The target is an aliphatic amidase from Pseudomonadota, or possibly one domain of it; such enzymes hydrolyse small amides. The site considered here combines an exposed β-strand edge with a neighbouring helix and loop.

Target sequence: MNNPRKHFGIAALQLQLAEADNLELLLQRIQKTKLRFPWVRMVVLPELALRGVGVQHARELPSPEEQAFCRSARELGIWLVPGSMYEKCGSAVFNTTPVINPDGEVVARYRKIYPFLPYEKGVTGGDQFVVFDIPEVGRFGVSICYDMWFPETTRALTWLGAEIIIHPTKTDTIDRIDELSIVRASAITNQCYVVDVNSCGAQGVGRSIVVGPEGETVHEASVDEEIIAFEVDLDKVQRVRERGMKGLGQTLKSFRDGKVRYPQYEQGAESAALQKLGVLKVPD

Starting 63-residue minibinder: MSDNYEGYRRYRVRIKDGDDEETGTLYVNPDNESVVLVFDGIAIVAPSIELIGIEFISIEPLD

This is the structural model for those sequences.
């Protein structure tokens, strides 16, 4: 009767999306998912689910579309991470993920730090890490697609206390297998869950993946449309961080207590090796 | 479906989804009895079969 584990239900929606206005489709799929799985408390969509790639789609936030997501979250009583959308802010455009609580309020907006060139030419990188608390559950972090290719991004979220990383992505190329490796490594080295949600069809190759704090695959989706309904166990995250993976490998404690000074973390640090690289180029 | 369920016990299942019957695959982890039910573009991961929240009509071993 007593459940010693803190559990939080999440649905990750691997959707076939158009390079067009998907709002009505998304709202219908969010509603259907919650009604079918009443125990789900959060729904996560893929990166750029709303309209796909293109700075011409950028809107100031709050927008009517963001407000529609907010109404959906309120009506269904769920947390909603509706992928991302392009945000116009002055002359700049960001790839932005809002985090919406069950009262229909935007509690955070994460701006992708590393836009993926050439596909995101004209998109400005964000300069803030975002974590958010779900009362009586735990701390969540947000990263988007290419962000996780930089180990520093995930470690920063962990440093800020994230136990679960929500990771919308949009990958329609052969590098998805490398991304799966990156997701598993990130979960292992930071002893956290990673919820990686990709689109399928023309806009993505599917294979969304949920990985737990010991690097275990909770589920890897197929290449087709799929809803992954699962629970994260926050007590497991705490146990793994405290005792190590399989009772060994207390990596975060070792990182906290280590004597080494990392040269890349020094104020004003530059790398002679990286300085030899040419200018960042947009591939053809 | 997923190759990450190697070593799991596998069952063909018939389940009740509203008024309809659906066919799916149930994977059971032999170490802790956690389960994954896959049907109709849905994957449900649960700590036990009782917590899936789906009515099973039949469960037949595949292996």
């Amino acid at each position: 009767m007593n459940n010693p584990r803190k559990h939080f239900g999440i649905a990750a929606l691997q959707l076939q999306l158009a390079e067009a206005d998907n709002l009505e489709l998304l709202l219908q799929r969010i509603q259907k998912t919650k009604l079918r799985f009443p125990w789900v408390r959060m729904v996560v969509l893929p990166e750029l689910a709303l309209r796909g790639v293109g700075v011409q789609h950028a809107r100031e936030l709050p927008s009517p579309e963001e407000q529609a997501f907010c109404r959906s979250a309120r009506e269904l009583g769920i947390w909603l991470v509706p992928g991302s959308m392009y945000e116009k802010c002055g002359s700049a455009v960001f790839n932005t993920t809002p985090v919406i609580n069950p009262d229909g309020e935007v509690v955070a907006r994460y701006r992708k730090i590393y836009p993926f060139l050439p596909y995101e030419k004209g998109v400005t990188g964000g300069d803030q890490f975002v974590v958010f608390d779900i009362p009586e559950v735990g701390r969540f972090g947000v990263s988007i697609c290419y962000d996780m290719w930089f180990p520093e991004t995930t470690r920063a979220l962990t440093w800020l206390g994230a136990e679960i990383i929500i990771h919308p992505t949009k990958t329609d190329t052969i590098d998805r297998i490398d991304e799966l490796s990156i997701v598993r490594a990130s979960a292992i080295t930071n002893q956290c869950y990673v919820v990686d949600v990709n689109s399928c069809g023309a806009q993505g190759v599917g294979r969304s993946i949920v990985v737990g704090p010991e690097g275990e695959t909770v589920h890897e989706a197929s290449v087709d449309e799929e809803i992954i309904a699962f629970e994260v166990d926050l007590d497991k995250v705490q146990r793994v961080r405290e005792r190590g993976m399989k009772g060994l490998g207390q990596t975060l404690k070792s990182f906290r207590d280590g004597k080494v000074r990392y040269p890349q973390y020094e104020q004003g640090a530059e790398s002679a090796a990286l300085q030899k690289l040419g200018v960042l180029k947009v591939p053809d | 479906m997923s190759d990450n369920y190697e070593g799991y016990r596998r069952y063909r299942v018939r389940i009740k989804d509203g008024d309809d019957e659906e066919t799916g695959t149930l994977y059971v982890n032999p170490d802790n009895e956690s389960v994954v039910l896959v049907f109709d573009g849905i994957a449900i991961v649960a700590p036990s079969i009782e917590l899936i929240g789906i009515e099973f009509i039949s469960i037949e071993p595949l292996d």

All complexes described here are computer models, and the binding outcomes drawn from them are predictions, not measurements.

At the start, the binder's fourth strand runs along the target's strand edge, with binder Gly41, Ala43 and Val45 making backbone hydrogen bonds to target Ile227 and Ala229. Binder Ile42 and Ile44 face target Phe37, while binder Asp17 forms a salt bridge with target Arg36. Each mutant is made from the best design so far.

## Positions 43 and 44

The first mutant changes Ala43 to Tyr and Ile44 to Val, whose original side chains meet target His219 and Phe37, respectively. We would expect weaker binding than the starting design's. Tyr43 keeps the backbone bonds and adds target Glu226, and Val44 adds target Trp39, but the binder shifts and its Val45 leaves target Phe230. Accommodating the tyrosine may displace the strand. Neither mutation is kept.

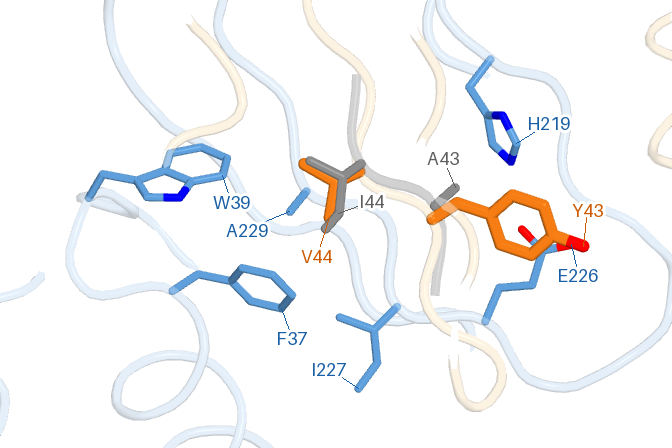
Ala43 to Tyr and Ile44 to Val, with old side chains gray, new ones orange and target residues, including Phe37, Trp39 and His219, blue. The close-ups each come from a single predicted structure, whose polar contacts are dashed; the text counts only contacts that most of the models share.

## Positions 42 and 43

Ile42 to Leu alters a residue lying against target Arg36 and Phe37, and Ala43 to Pro alters the centre of the strand pairing. Relative to the start, the pair is predicted to strongly disfavor complex formation. No reliable docking emerges. Proline lacks the amide hydrogen used in pairing, a plausible cause, although leucine's share is unknown.

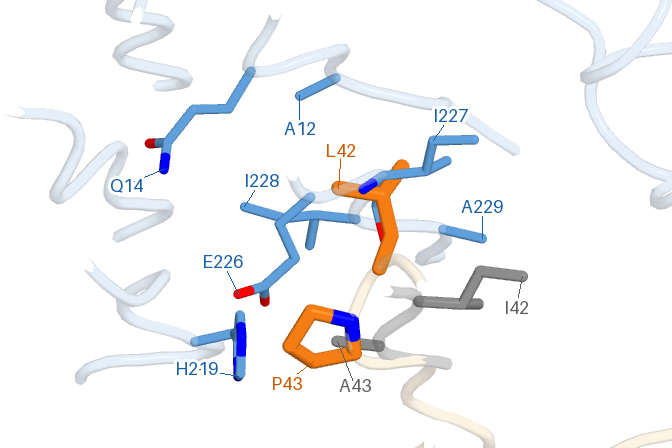
Ala43 to Pro and Ile42 to Leu, overlaid on the earlier pose near target His219, Ile227 and Ala229.

## Positions 43 and 47

Ala43 to Tyr, facing target His219, now accompanies Pro47 to Gly, at a loop residue that grazes target Glu231. With the start as baseline, these mutations sharply lower predicted affinity. The binder cannot be placed with confidence, perhaps because a more flexible loop compounds crowding at position 43.

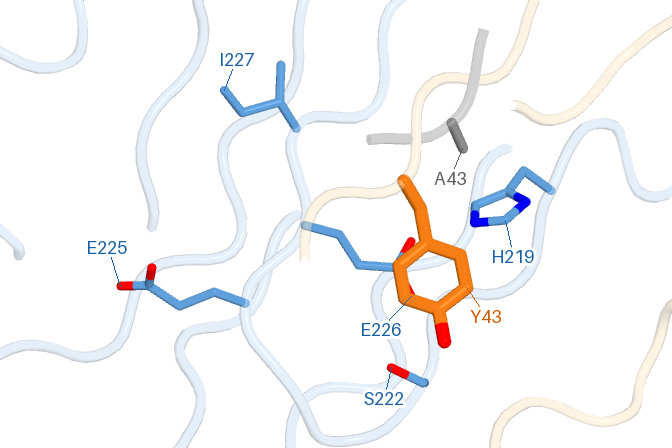
Ala43 to Tyr near target His219, Glu226 and Ile227.

## Positions 5 and 41

This mutant combines Tyr5 to Leu with Gly41 to Leu. The tyrosine hydrogen-bonds to target His219, and the glycine backbone to target Ile227. As a result of the mutations, much predicted affinity is lost. The model finds no dependable arrangement. Leucine cannot supply tyrosine's side-chain hydrogen bond and may strain the loop at position 41; either could matter.

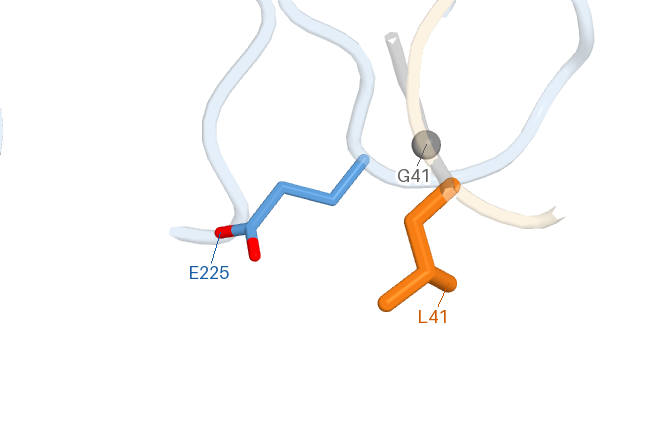
Gly41 to Leu, overlaid on the earlier pose beside target Glu225.

## Positions 42 and 51

Ile42 to Trp changes the residue against target Arg36 and Phe37, while Leu51 to Asp changes a loop residue with no lasting target contact. Predicted binding is stronger, and both mutations are carried forward. Trp42 retains both partners and extends to target Lys32, Thr33 and Ile227, whereas Asp51 only brushes target Met1. Binder Ala43 and Ile54 also gain packing against target Glu226 and Phe37, respectively. The broad indole plausibly helps by covering the surface between helix and strand, though its effect is not isolated.

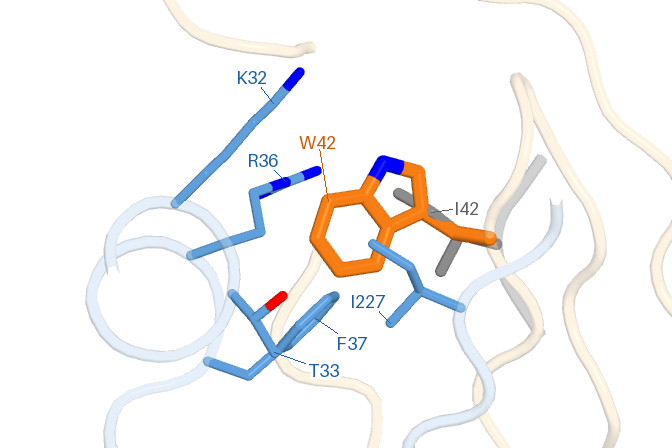
Ile42 to Trp among target Lys32, Thr33, Arg36, Phe37 and Ile227.

## Positions 41 and 46

The binder is altered by Gly41 to Glu, where its backbone bonds to target Ile227, and Ala46 to Met, where it has no steady contact. Its modelled grip is thereby loosened. Glu41 keeps the bond and Met46 reaches target Trp39 and Glu231, but the recently gained packing of binder Ala43 and Ile54 disappears, as does a hydrogen bond from binder Asn4 to target Glu220. The new contacts apparently fail to offset these losses.

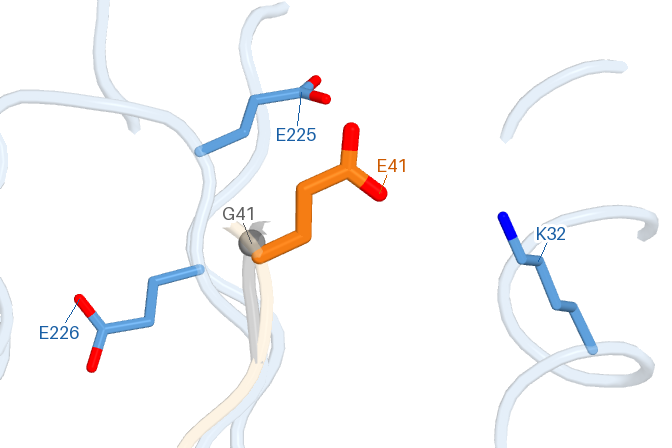
Gly41 to Glu near target Lys32, Glu225 and Glu226.

## Positions 39 and 43

Phe39 to Val shrinks a third-strand residue that now only skims target Arg36, and Ala43 to Glu replaces the methyl against target His219 and Glu226. We would expect far weaker binding than for the best design so far. No convincing complex forms in the model. Glutamate may crowd and repel target Glu226, and losing the aromatic ring may add to the cost.

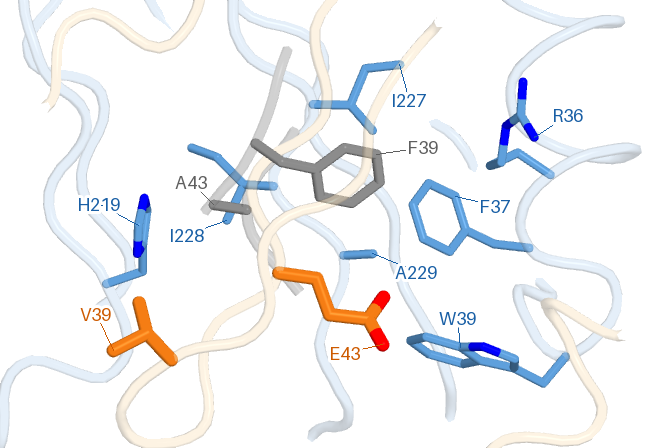
Ala43 to Glu and Phe39 to Val, with target Arg36, Phe37, His219 and Ile227.

## Positions 5 and 43

Tyr5 to Arg and Ala43 to Gln replace two residues that both touch target His219. Relative to the best design so far, they seem in the model to strongly disfavor complex formation. The binder's placement becomes uncertain. Glutamine is neutral, so size may matter at position 43 apart from charge, although the missing tyrosine could also be responsible.

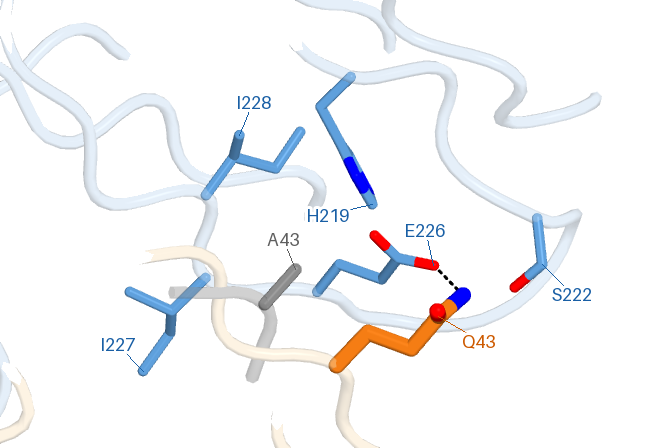
Ala43 to Gln near target His219, Ser222 and Glu226.

## Positions 43 and 54

Ala43 to Leu enlarges the side chain against target His219 and Glu226, and Ile54 to Thr changes a loop residue resting on target Phe37. Against the best design so far, the pair greatly lowers predicted affinity. No trustworthy docking results. Even a hydrophobic replacement may be too large at position 43, while threonine offers the target's ring less nonpolar surface.

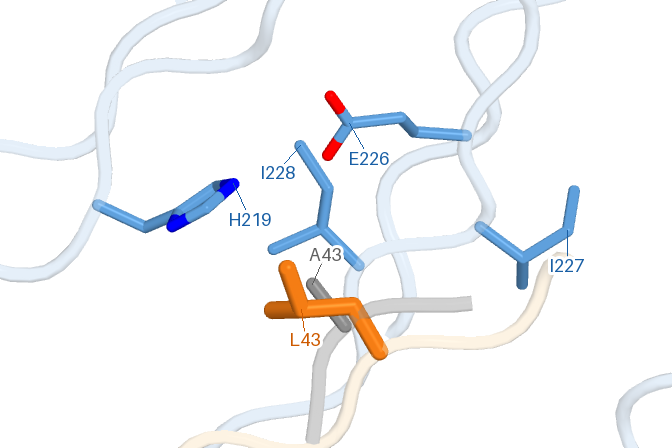
Ala43 to Leu beside target His219, Glu226 and Ile228.

## Positions 7 and 42

Gly7 to Asp affects a loop residue without a steady partner, and Trp42 to Gly removes the ring spanning the target's helix and strand. A large amount of computed affinity is lost as a result. Asp7 remains unengaged, Gly42 only grazes target Glu226 and Ile227, and binder Ala43 leaves target Glu226. Loss of the indole's packing is the likeliest explanation.

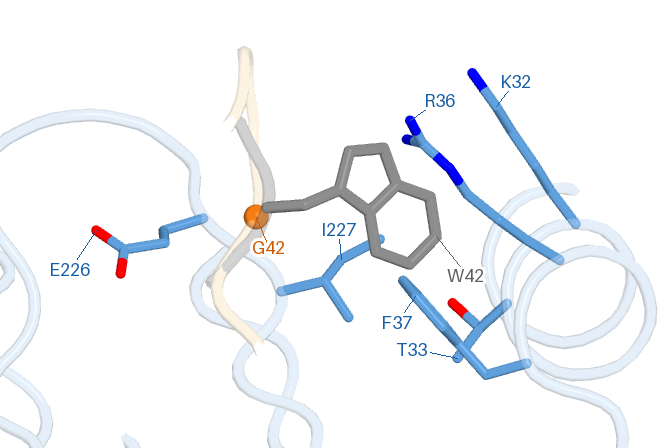
Trp42 to Gly, with target Lys32, Arg36, Phe37 and Ile227.

## Positions 44 and 45

Ile44 to Val shortens the residue on target Phe37, and Val45 to Ile lengthens the one on target Val218, His219 and Phe230. Binding afterwards is predicted to be stronger, and both are retained. Val44 touches target Phe37, Trp39 and Ala229, while Ile45 keeps its backbone bond and its packing on target His219 and Phe230, but not Val218. Binder Asp17, Glu22 and Phe39 gain contacts around target Arg36 and Phe37. Exchanging β-branched residues probably refines the fit while preserving the strand. Val44's presence here also points to Tyr43 as the first mutant's liability.

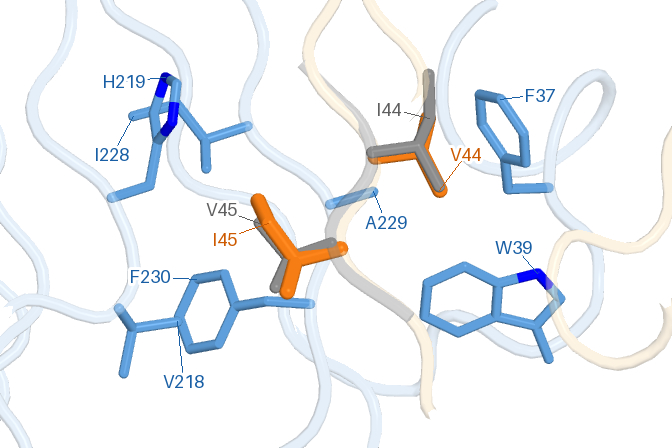
Val45 to Ile and Ile44 to Val, with target Phe37, Trp39, His219 and Phe230.

## Positions 15 and 42

The binder is altered by Ile15 to Phe, at a first-strand residue lightly touching target Arg36, and Trp42 to Gly, at its broad contact with the target helix. Its predicted grip is greatly loosened. Phe15 finds no steady partner, and Gly42 merely skims target Glu226 and Ile227. Two large losses with different accompanying mutations implicate the missing tryptophan.

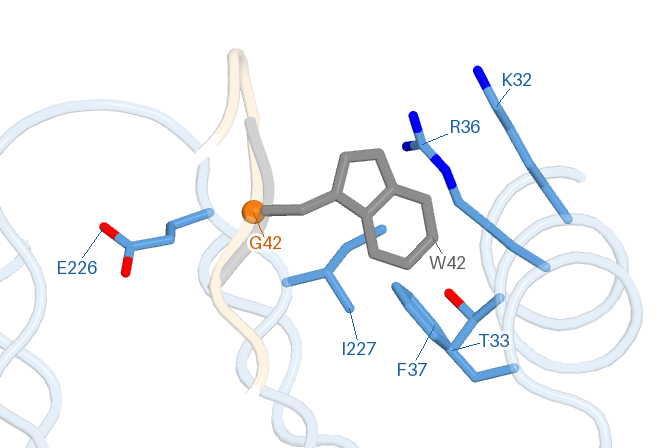
Trp42 to Gly near target Thr33, Arg36, Phe37 and Glu226.

## Positions 5 and 42

Tyr5 to Ile replaces a partner of target His219, and Trp42 to Arg replaces the ring against target Lys32, Arg36 and their neighbours. We would expect much weaker binding than for the best design so far. The model yields no secure placement. Arginine may be repelled by those basic residues, and isoleucine cannot reproduce tyrosine's hydrogen bond.

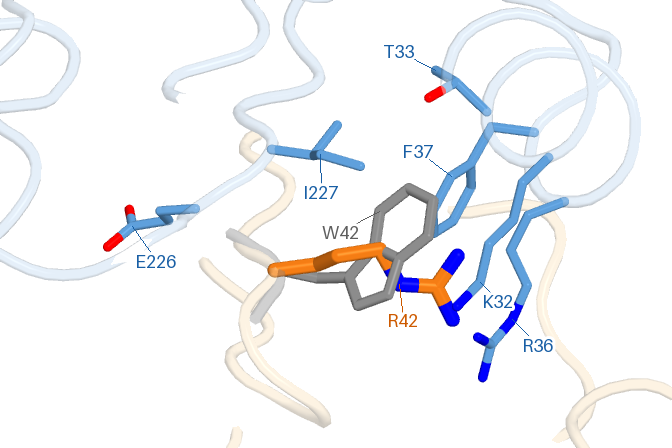
Trp42 to Arg, overlaid on the earlier pose among target Lys32, Arg36 and Phe37.

## Positions 41 and 45

Gly41 to Tyr and Ile45 to Tyr change residues whose backbones bond to target Ile227 and Ala229, respectively. Relative to the best design so far, they are predicted to disfavor complex formation. The binder docks differently: Tyr41 pairs with target Glu231, while Tyr45 pairs with target Ile227 and lies against target Arg36 and Phe37. The rings may fit the original strand register poorly.

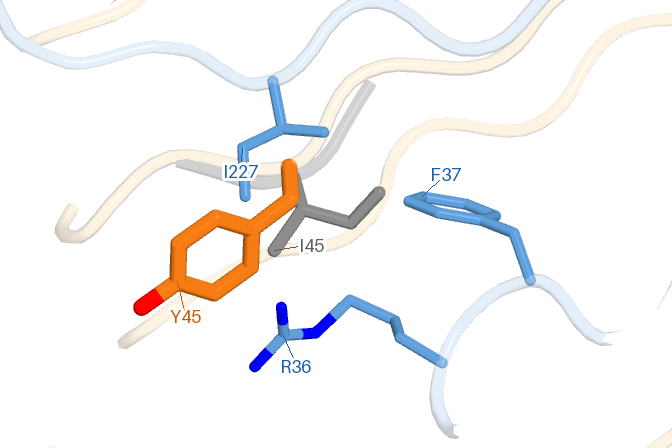
Ile45 to Tyr, with the old binder overlaid on the new pose beside target Arg36, Phe37 and Ile227.

## Positions 1 and 39

Met1 to Phe changes a residue that brushes target Ser222, and Phe39 to Gln one that now rests on target Arg36 and Phe37. Predicted affinity is lost by a wide margin. Phe1 makes only glancing contact with target Arg207 and Glu220, and Gln39 hydrogen-bonds to target Arg36. That polar bond may be a poor substitute for aromatic packing.

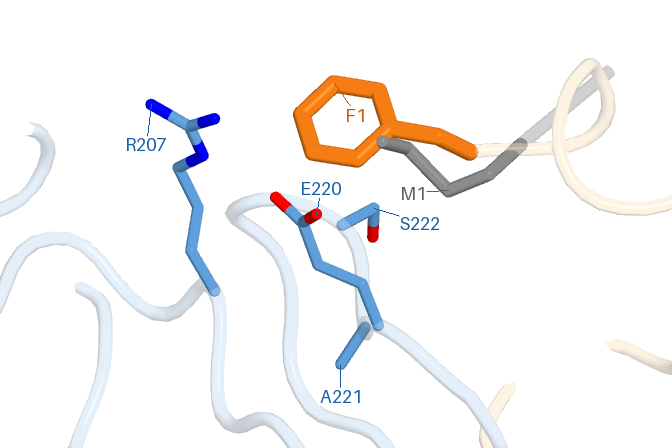
Met1 to Phe near target Arg207, Glu220 and Ser222.

## Positions 4 and 39

Asn4 to Leu replaces a residue hydrogen-bonded to the backbone of target Glu220, and Phe39 to Tyr adds a hydroxyl to the ring on target Arg36 and Phe37. Modelled binding is stronger, and both are kept. Leu4 lies against target Thr217, His219 and Glu220, while Tyr39 touches its partners only lightly. Binder Glu22 loses its salt bridge to target Arg36, and binder Val44 its contact with target Ala229. Leucine's packing may outweigh these losses, but the two contributions cannot be separated.

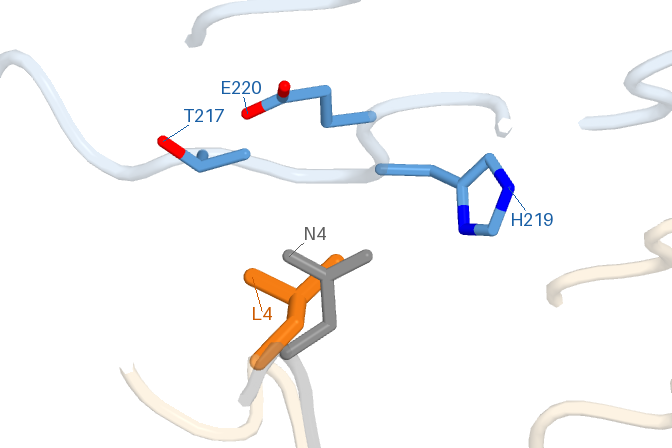
Asn4 to Leu beside target Thr217, His219 and Glu220.

## The resulting design

This last mutant is the best overall, with a confidently modelled interface and far stronger predicted binding than the start. It carries Asn4 to Leu, Phe39 to Tyr, Ile42 to Trp, Ile44 to Val, Val45 to Ile and Leu51 to Asp.

Final sequence: MSDLYEGYRRYRVRIKDGDDEETGTLYVNPDNESVVLVYDGWAVIAPSIEDIGIEFISIEPLD

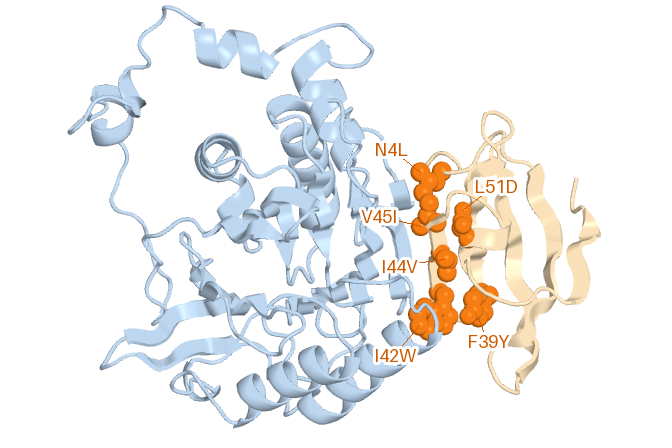
The final complex, with the target pale blue, the binder pale orange and side chains that differ from the start as orange spheres.

The predictions favor a binder that pairs with target Ile227 and Ala229 through the backbone at positions 41, 43 and 45, with glycine at 41 and alanine at 43. They favor a large aromatic at 42, where tryptophan bridges the target's helix and strand, and β-branched hydrophobic residues further along: Val44 against target Phe37 and Trp39, and Ile45 against target His219 and Phe230. Around this core, binder Leu4 and Tyr5 cover target His219, binder Asp17 pairs with target Arg36, and the backbone of binder Asp51 and Ile52 bonds to target Trp39. An aromatic residue appears preferable at binder position 39.

Because mutations come in pairs, each preference remains an inference. Within that limit, the predictions argue against proline or larger side chains at 43, glycine or arginine at 42, tyrosine at 45, and replacing Gly41, Tyr5 or the ring at 39.